# Reading the interface between a minibinder and an N-acetyltransferase

Our target was an N-acetyltransferase from Eubacteriales, or possibly one domain of it, with this sequence: MREDIEIYKAGISDMDKITDLIVSINEKKTKITKYDDFNFYHSKNSLKEVLNGKNKNEMIFIARSKENFIGMINLSFRDSDYLFFIDKFLYIKYLYVDKDKFIDTQEYKDIAKKLFEAAISEAKKYGFKYICGDVLSEEEELRKLFEINDMKNYKNRLYKKINTM

Our starting design was a helical minibinder of 75 residues: SSAAAEELRRRARQLLRAMMIGEGSEADNERQARALAREYSRNYDEFGEEDRRIMRAYLRFRLDDDELRELLRGR

Let's begin with the site. A target helix presented the acidic Asp16, Asp20 and Glu27 alongside Met15, Thr19, Ile22 and Val23, and continued to Thr30 and Lys31. A loop followed, carrying Thr33, Asp37, Phe38, Phe40 and Tyr41. The binder's first helix lay along the target helix, while its third helix met the far end of that helix and the loop.

Every structure and outcome here was computed rather than measured, with each mutation's effect inferred from how a prediction rated the interface. A script chose the mutations, and each variant was compared with the best design up to that point, which I'll call the baseline.

## The third helix and the target loop

The first variant had lysine in place of the binder's Arg56, and the prediction was essentially unchanged. Arginine had rested against the target's Asp37 and formed a salt bridge with it, and lysine did the same, suggesting that either long, positive side chain suited this spot. Elsewhere, the salt bridge from the binder's Arg9 to the target's Glu27 disappeared. The starting design remained the baseline.

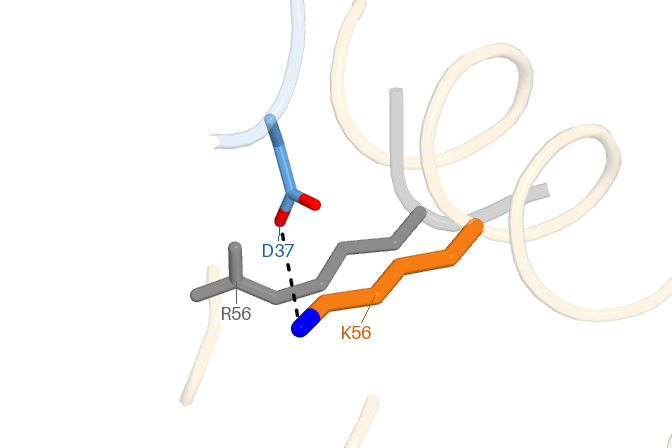
Lysine in place of Arg56 beside the target's Asp37, with the old side chain in gray, the new one in orange and the target in blue. Dashes in these pictures mark polar contacts in a single prediction; some don't hold up in repeat predictions, and the text doesn't count them.

Next came tryptophan in place of the binder's Glu50, which came out level with the baseline in the prediction. Glutamate had leaned on the target's Lys31, and so did tryptophan. The much larger side chain found no additional partner, so its extra surface apparently went unused. Glu50 stayed.

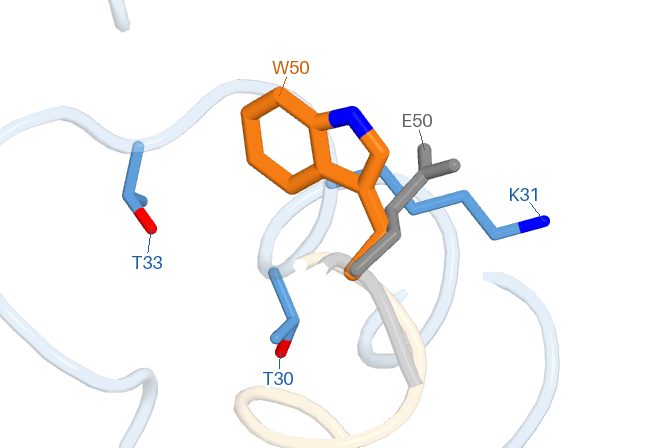
Tryptophan in place of Glu50, with the target's Thr30, Lys31 and Thr33.

With tyrosine in place of the binder's Phe61, the modelled interaction was about as strong as before. Phenylalanine had touched the target's Tyr41, and tyrosine kept that contact while also reaching Phe40. The binder's Arg9 again lost its salt bridge. Notice that a new contact did not have to mean a better design. The mutation was set aside.

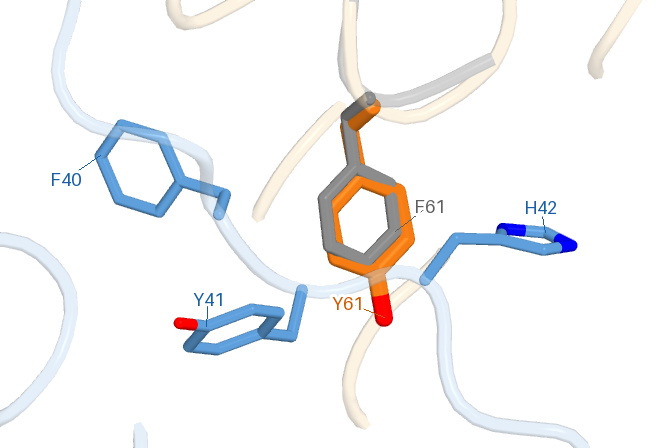
Tyrosine in place of Phe61, near the target's Phe40, Tyr41 and His42.

## The acidic patch and the aromatic loop residues

On the binder's first helix, asparagine in place of Arg17 produced a large predicted loss. Arginine had formed salt bridges with the target's Asp16 and Asp20 while lying against Thr19. Asparagine is shorter and neutral, so it could not supply that charge pairing. But the variant could not be placed reliably on the target, leaving no new contacts from which to identify the cause. Arg17 was retained.

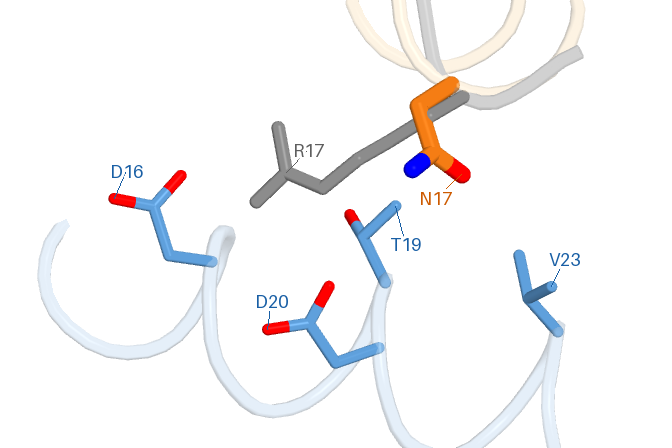
Asparagine in place of Arg17, overlaid on the baseline's pose beside the target's Asp16, Thr19, Asp20 and Val23.

Valine in place of the same Arg17 left the prediction about where it had been. Valine gave up the salt bridges but stayed against the target's Thr19. Farther away, the binder's Arg60 settled against the target's Asp37, while its Arg9 and Ile54 let go of the target's Glu27 and Thr30, respectively. I would infer that a positive charge at position 17 was dispensable, and that lost charge alone could not explain the asparagine result. The baseline did not change.

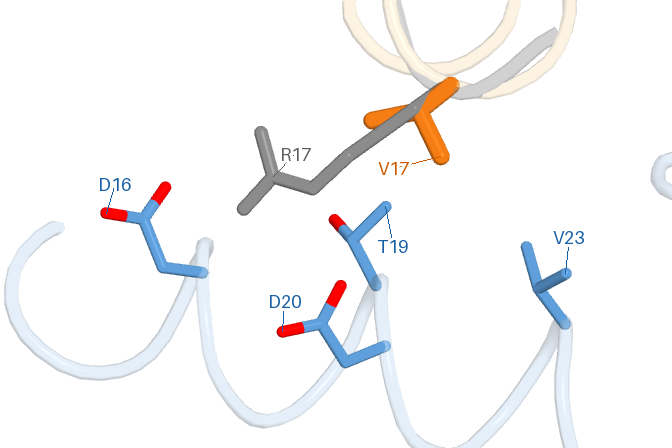
Valine in place of Arg17, facing the target's Asp16, Thr19, Asp20 and Val23.

Back at the loop, tryptophan in place of the binder's Phe61 brought neither a predicted gain nor a loss. Its larger ring system met the target's Tyr41, just as phenylalanine had. Taken with the tyrosine variant, this suggested room for different aromatic side chains, with little reward for size. Phenylalanine remained.

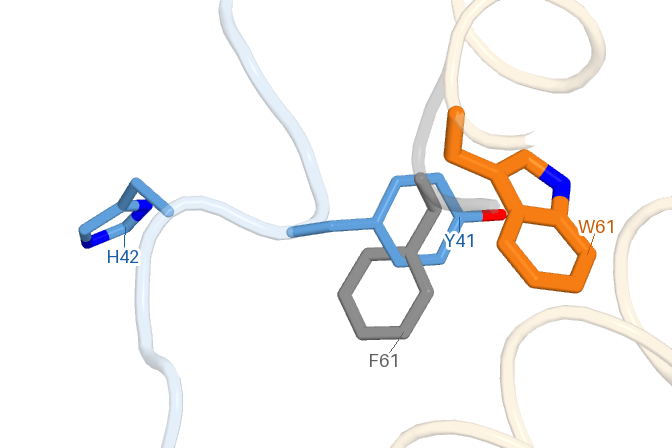
Tryptophan in place of Phe61, next to the target's Tyr41 and His42.

With glutamate in place of the binder's Ile21, the modelled interface deteriorated sharply. Isoleucine had nestled against the target's Met15 and Thr19, whereas the variant had no dependable bound arrangement. A plausible reading is that glutamate brought negative charge too near the target's Asp16, on an already acidic surface. The mutation was dropped.

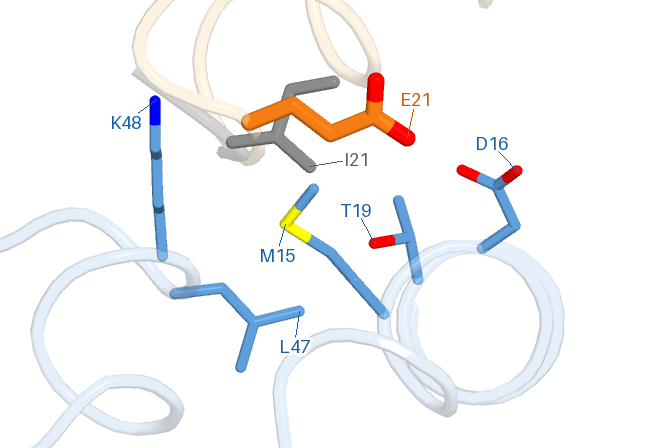
Glutamate in place of Ile21, superimposed on the baseline's pose with the target's Met15, Asp16, Thr19, Leu47 and Lys48.

Leucine in place of the binder's Arg17 came out far behind in the prediction. Where arginine had engaged the target's Asp16, Thr19 and Asp20, there was now no trustworthy pose to inspect. Leucine and valine are both uncharged and hydrophobic, yet only valine had been tolerated. Their different branching may have mattered, but the contacts did not explain the split. The starting design was still the baseline.

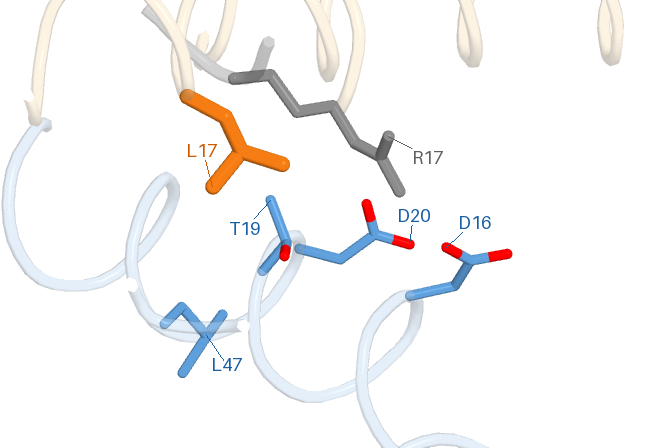
Leucine in place of Arg17, with the target's Asp16, Thr19, Asp20 and Leu47.

## In and around the junction of helix and loop

Methionine in place of the binder's Ala57 gave a large predicted gain. The small alanine had only grazed the target's Thr30 and Phe38. Methionine reached Asn26 and Glu27 on the target helix and Phe40 on the loop. Its flexible, largely nonpolar side chain probably filled space that alanine had left open between them. The gain came even though the binder's Arg9 lost its salt bridge, and this variant became the baseline.

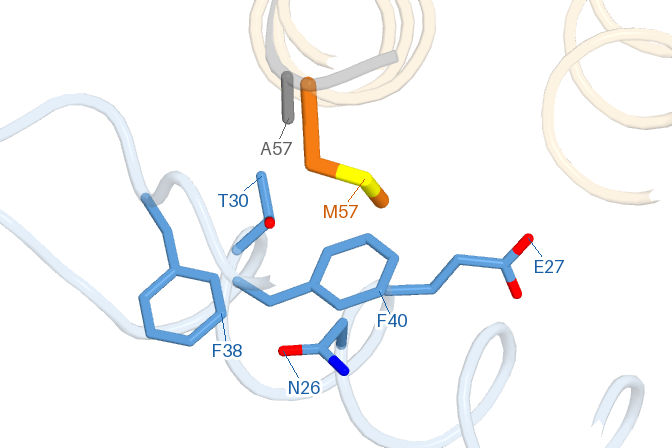
Methionine in place of Ala57, among the target's Asn26, Glu27, Thr30, Phe38 and Phe40.

On that background, aspartate in place of the binder's Glu26 was computed to be neutral. This position sat on the second helix, and neither side chain made a lasting contact with the target, so shortening it while keeping the charge presumably disturbed little. The binder's Phe61 picked up a contact with the target's Phe40, but the mutation was not carried forward.

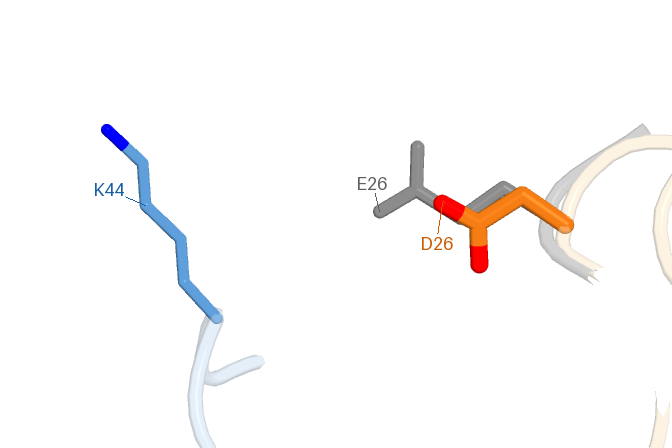
Aspartate in place of the binder's Glu26, shown with the target's Lys44.

Histidine in place of the binder's Ile54 made the modelled interaction weaker. In the baseline, isoleucine lay across the target's Glu27, Thr30 and Lys31. Histidine still touched Glu27 and Thr30 and added a hydrogen bond to the Glu27 backbone, but it lost Lys31. A flat, polar ring seemed to cover this stretch less well than a branched hydrocarbon, even with the hydrogen bond. Ile54 was kept.

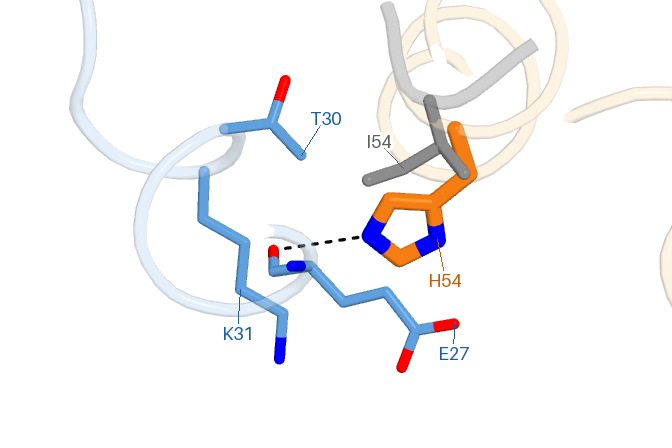
Histidine in place of Ile54, alongside the target's Glu27, Thr30 and Lys31.

Leucine in place of the binder's Phe61 was computed to be unfavorable. The side chain's contact shifted from the target's Tyr41 to Phe40, and other contacts shifted too. The binder's Met19 now touched the target's Tyr41 and made a backbone hydrogen bond to it, Arg9 regained its salt bridge, and the binder's Ile21 came away from the target's Thr19. Since tyrosine and tryptophan had been tolerated on the earlier baseline, I would infer a preference for an aromatic ring beside this aromatic loop. Phe61 stayed.

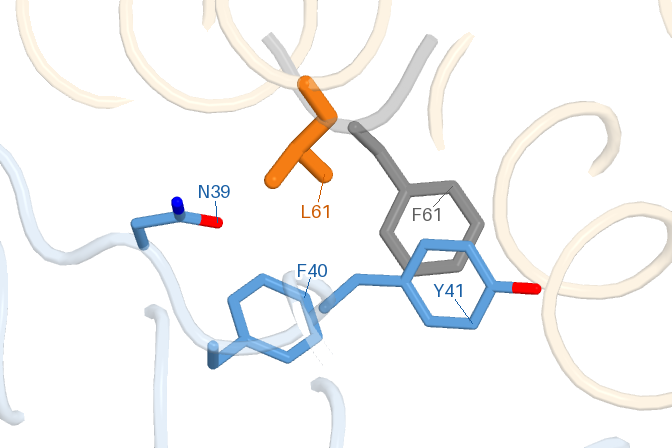
Leucine in place of Phe61, near the target's Asn39, Phe40 and Tyr41.

Lysine in place of the binder's Arg53 made no appreciable difference to the prediction. Arginine had donated hydrogen bonds to the target backbone at Thr30, Lys31 and Thr33. Lysine kept those at Thr30 and Thr33 and still rested on Thr30, so another long donor appeared sufficient. Meanwhile, the binder's Arg17 drew against the target's Asp20, and the binder's Met20 lost its backbone hydrogen bond with the target's Leu47. The baseline held.

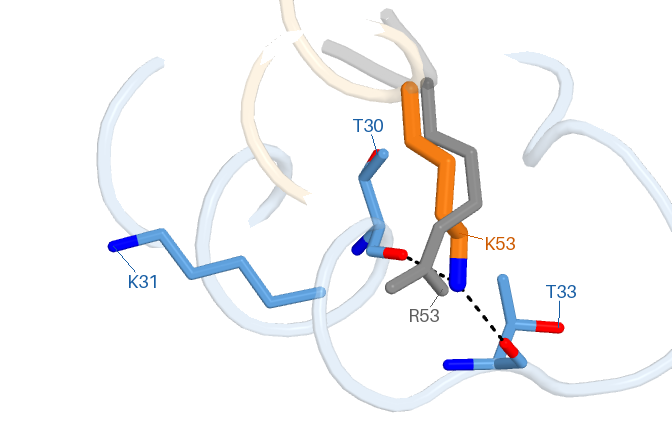
Lysine in place of Arg53, beside the target's Thr30, Lys31 and Thr33.

## Along the target helix

With tryptophan in place of the binder's Arg13, the modelled interaction got much weaker. Arginine had lain against the target's Val23 while pairing its charge with Glu27. Tryptophan preserved only the Val23 contact, and the binder's Ile54 lost its hold on the target's Glu27, Thr30 and Lys31. New contacts from the binder's Arg9, Arg53 and Phe61 to the target's Glu27, Thr33 and Phe40, respectively, did not compensate. Lost charge and disruptive bulk may both have contributed, and the variant was discarded.

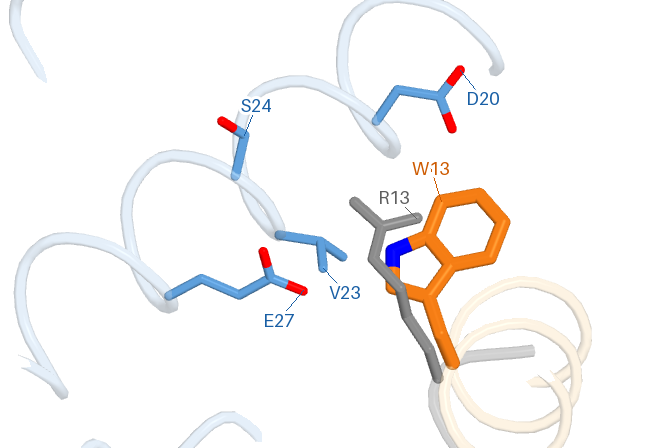
Tryptophan in place of Arg13, opposite the target's Asp20, Val23, Ser24 and Glu27.

Arginine in place of the binder's Met57 led to a steep predicted loss. Methionine had fitted among the target's Asn26, Glu27 and Phe40, but with arginine the binder's placement became uncertain. You might have expected the nearby glutamate to welcome a positive charge. More likely, this space suited a nonpolar chain and could not accommodate a larger, strongly hydrated group. Met57 remained in the baseline.

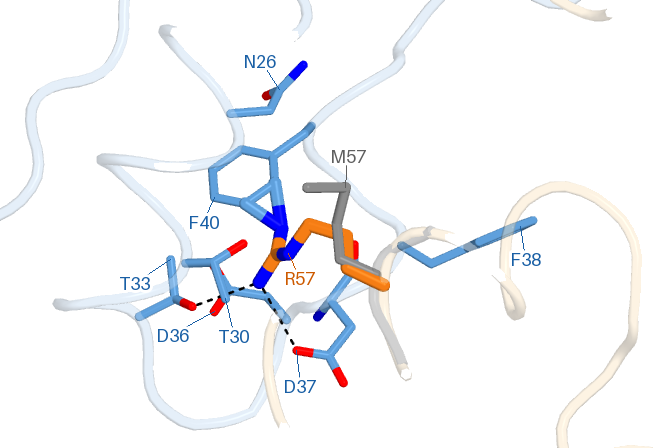
Arginine in place of Met57, with target residues including Asn26, Thr30, Asp37, Phe38 and Phe40.

With lysine in place of the binder's Ile21, the modelled interface improved. Lysine kept isoleucine's contacts with the target's Met15 and Thr19 and added a salt bridge to Asp16, which the binder's Arg17 gave up. Think of lysine as a hydrocarbon stem with a charged tip: it could plausibly cover the same surface and satisfy the neighboring acid as well. That reading also fitted the large predicted loss with the oppositely charged glutamate. Lys21 joined Met57 in the baseline.

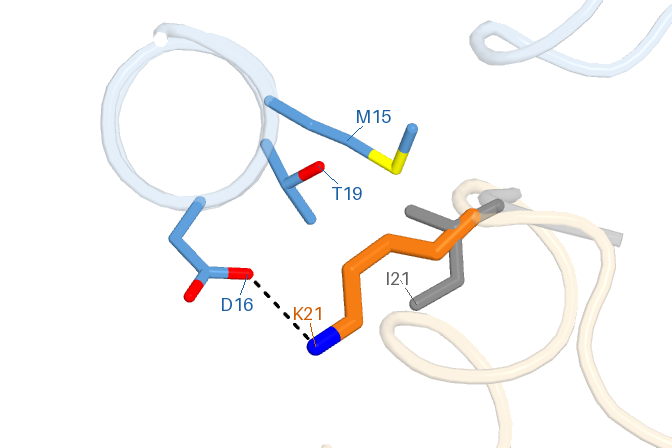
Lysine in place of Ile21, next to the target's Met15, Asp16 and Thr19.

Valine in place of the binder's Met19 came out about even in the prediction. Each side chain merely brushed the target's Ser46, so there was probably little to gain or lose at this edge of the site. The binder's Met20 gained a contact with the target's Tyr41, without evident benefit, and Met19 was retained.

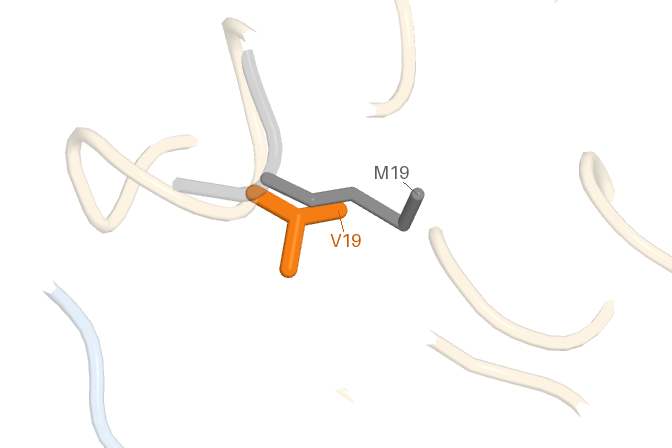
Valine in place of the binder's Met19, with no target residue near enough to be drawn.

## The interface as a whole

The best design carried methionine in place of Ala57 and lysine in place of Ile21. It came out far ahead of the starting design in the prediction, and its interface was modelled with confidence.

Here is its sequence: SSAAAEELRRRARQLLRAMMKGEGSEADNERQARALAREYSRNYDEFGEEDRRIMRMYLRFRLDDDELRELLRGR

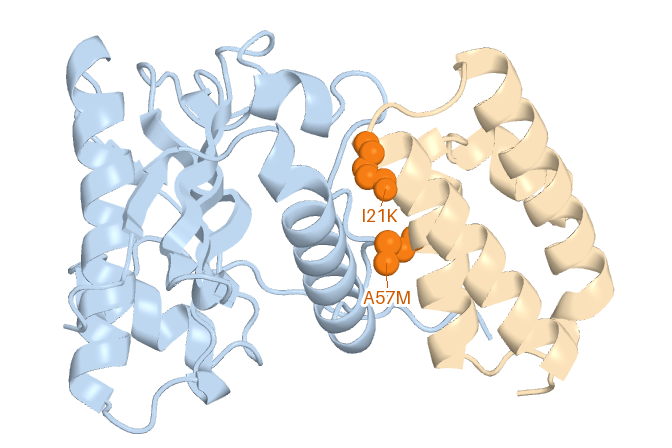
The final complex, with the target in pale blue, the binder in pale orange and the mutated side chains, Lys21 and Met57, as orange spheres.

So what did this target want from a binder? On the first helix, the predictions favored long, positive side chains that could also pack: Arg13 against the target's Val23 and Glu27, and Lys21 against its Met15, Thr19 and Asp16. Between them, the binder's Leu16 and Met20 together covered the target's Thr19, Ile22, Val23 and Phe40, although neither was varied. The binder's Arg17 met the target's Thr19 and Asp20, and valine was the only tested replacement it tolerated.

On the third helix, the predictions most clearly favored a flexible, nonpolar methionine at position 57, reaching between the target's helix and its Phe40. They preferred isoleucine to histidine at 54, and an aromatic ring at 61, where phenylalanine finally lay against the target's Phe40 and Ser43. Arginine or lysine served at 53, for the target backbone, and at 56, for the target's Asp37. The binder's Tyr58 hydrogen-bonded to the target's Glu27 but went untested, and the mutations at binder positions 19, 26 and 50 made little difference.

The choices to avoid, according to the predictions, were glutamate at binder position 21, tryptophan at 13, arginine at 57, and asparagine or leucine at 17, followed by the less costly histidine at 54 and leucine at 61. What they favored overall was close packing where the target's helix met its loop, with positive charge facing the acidic side chains along that helix.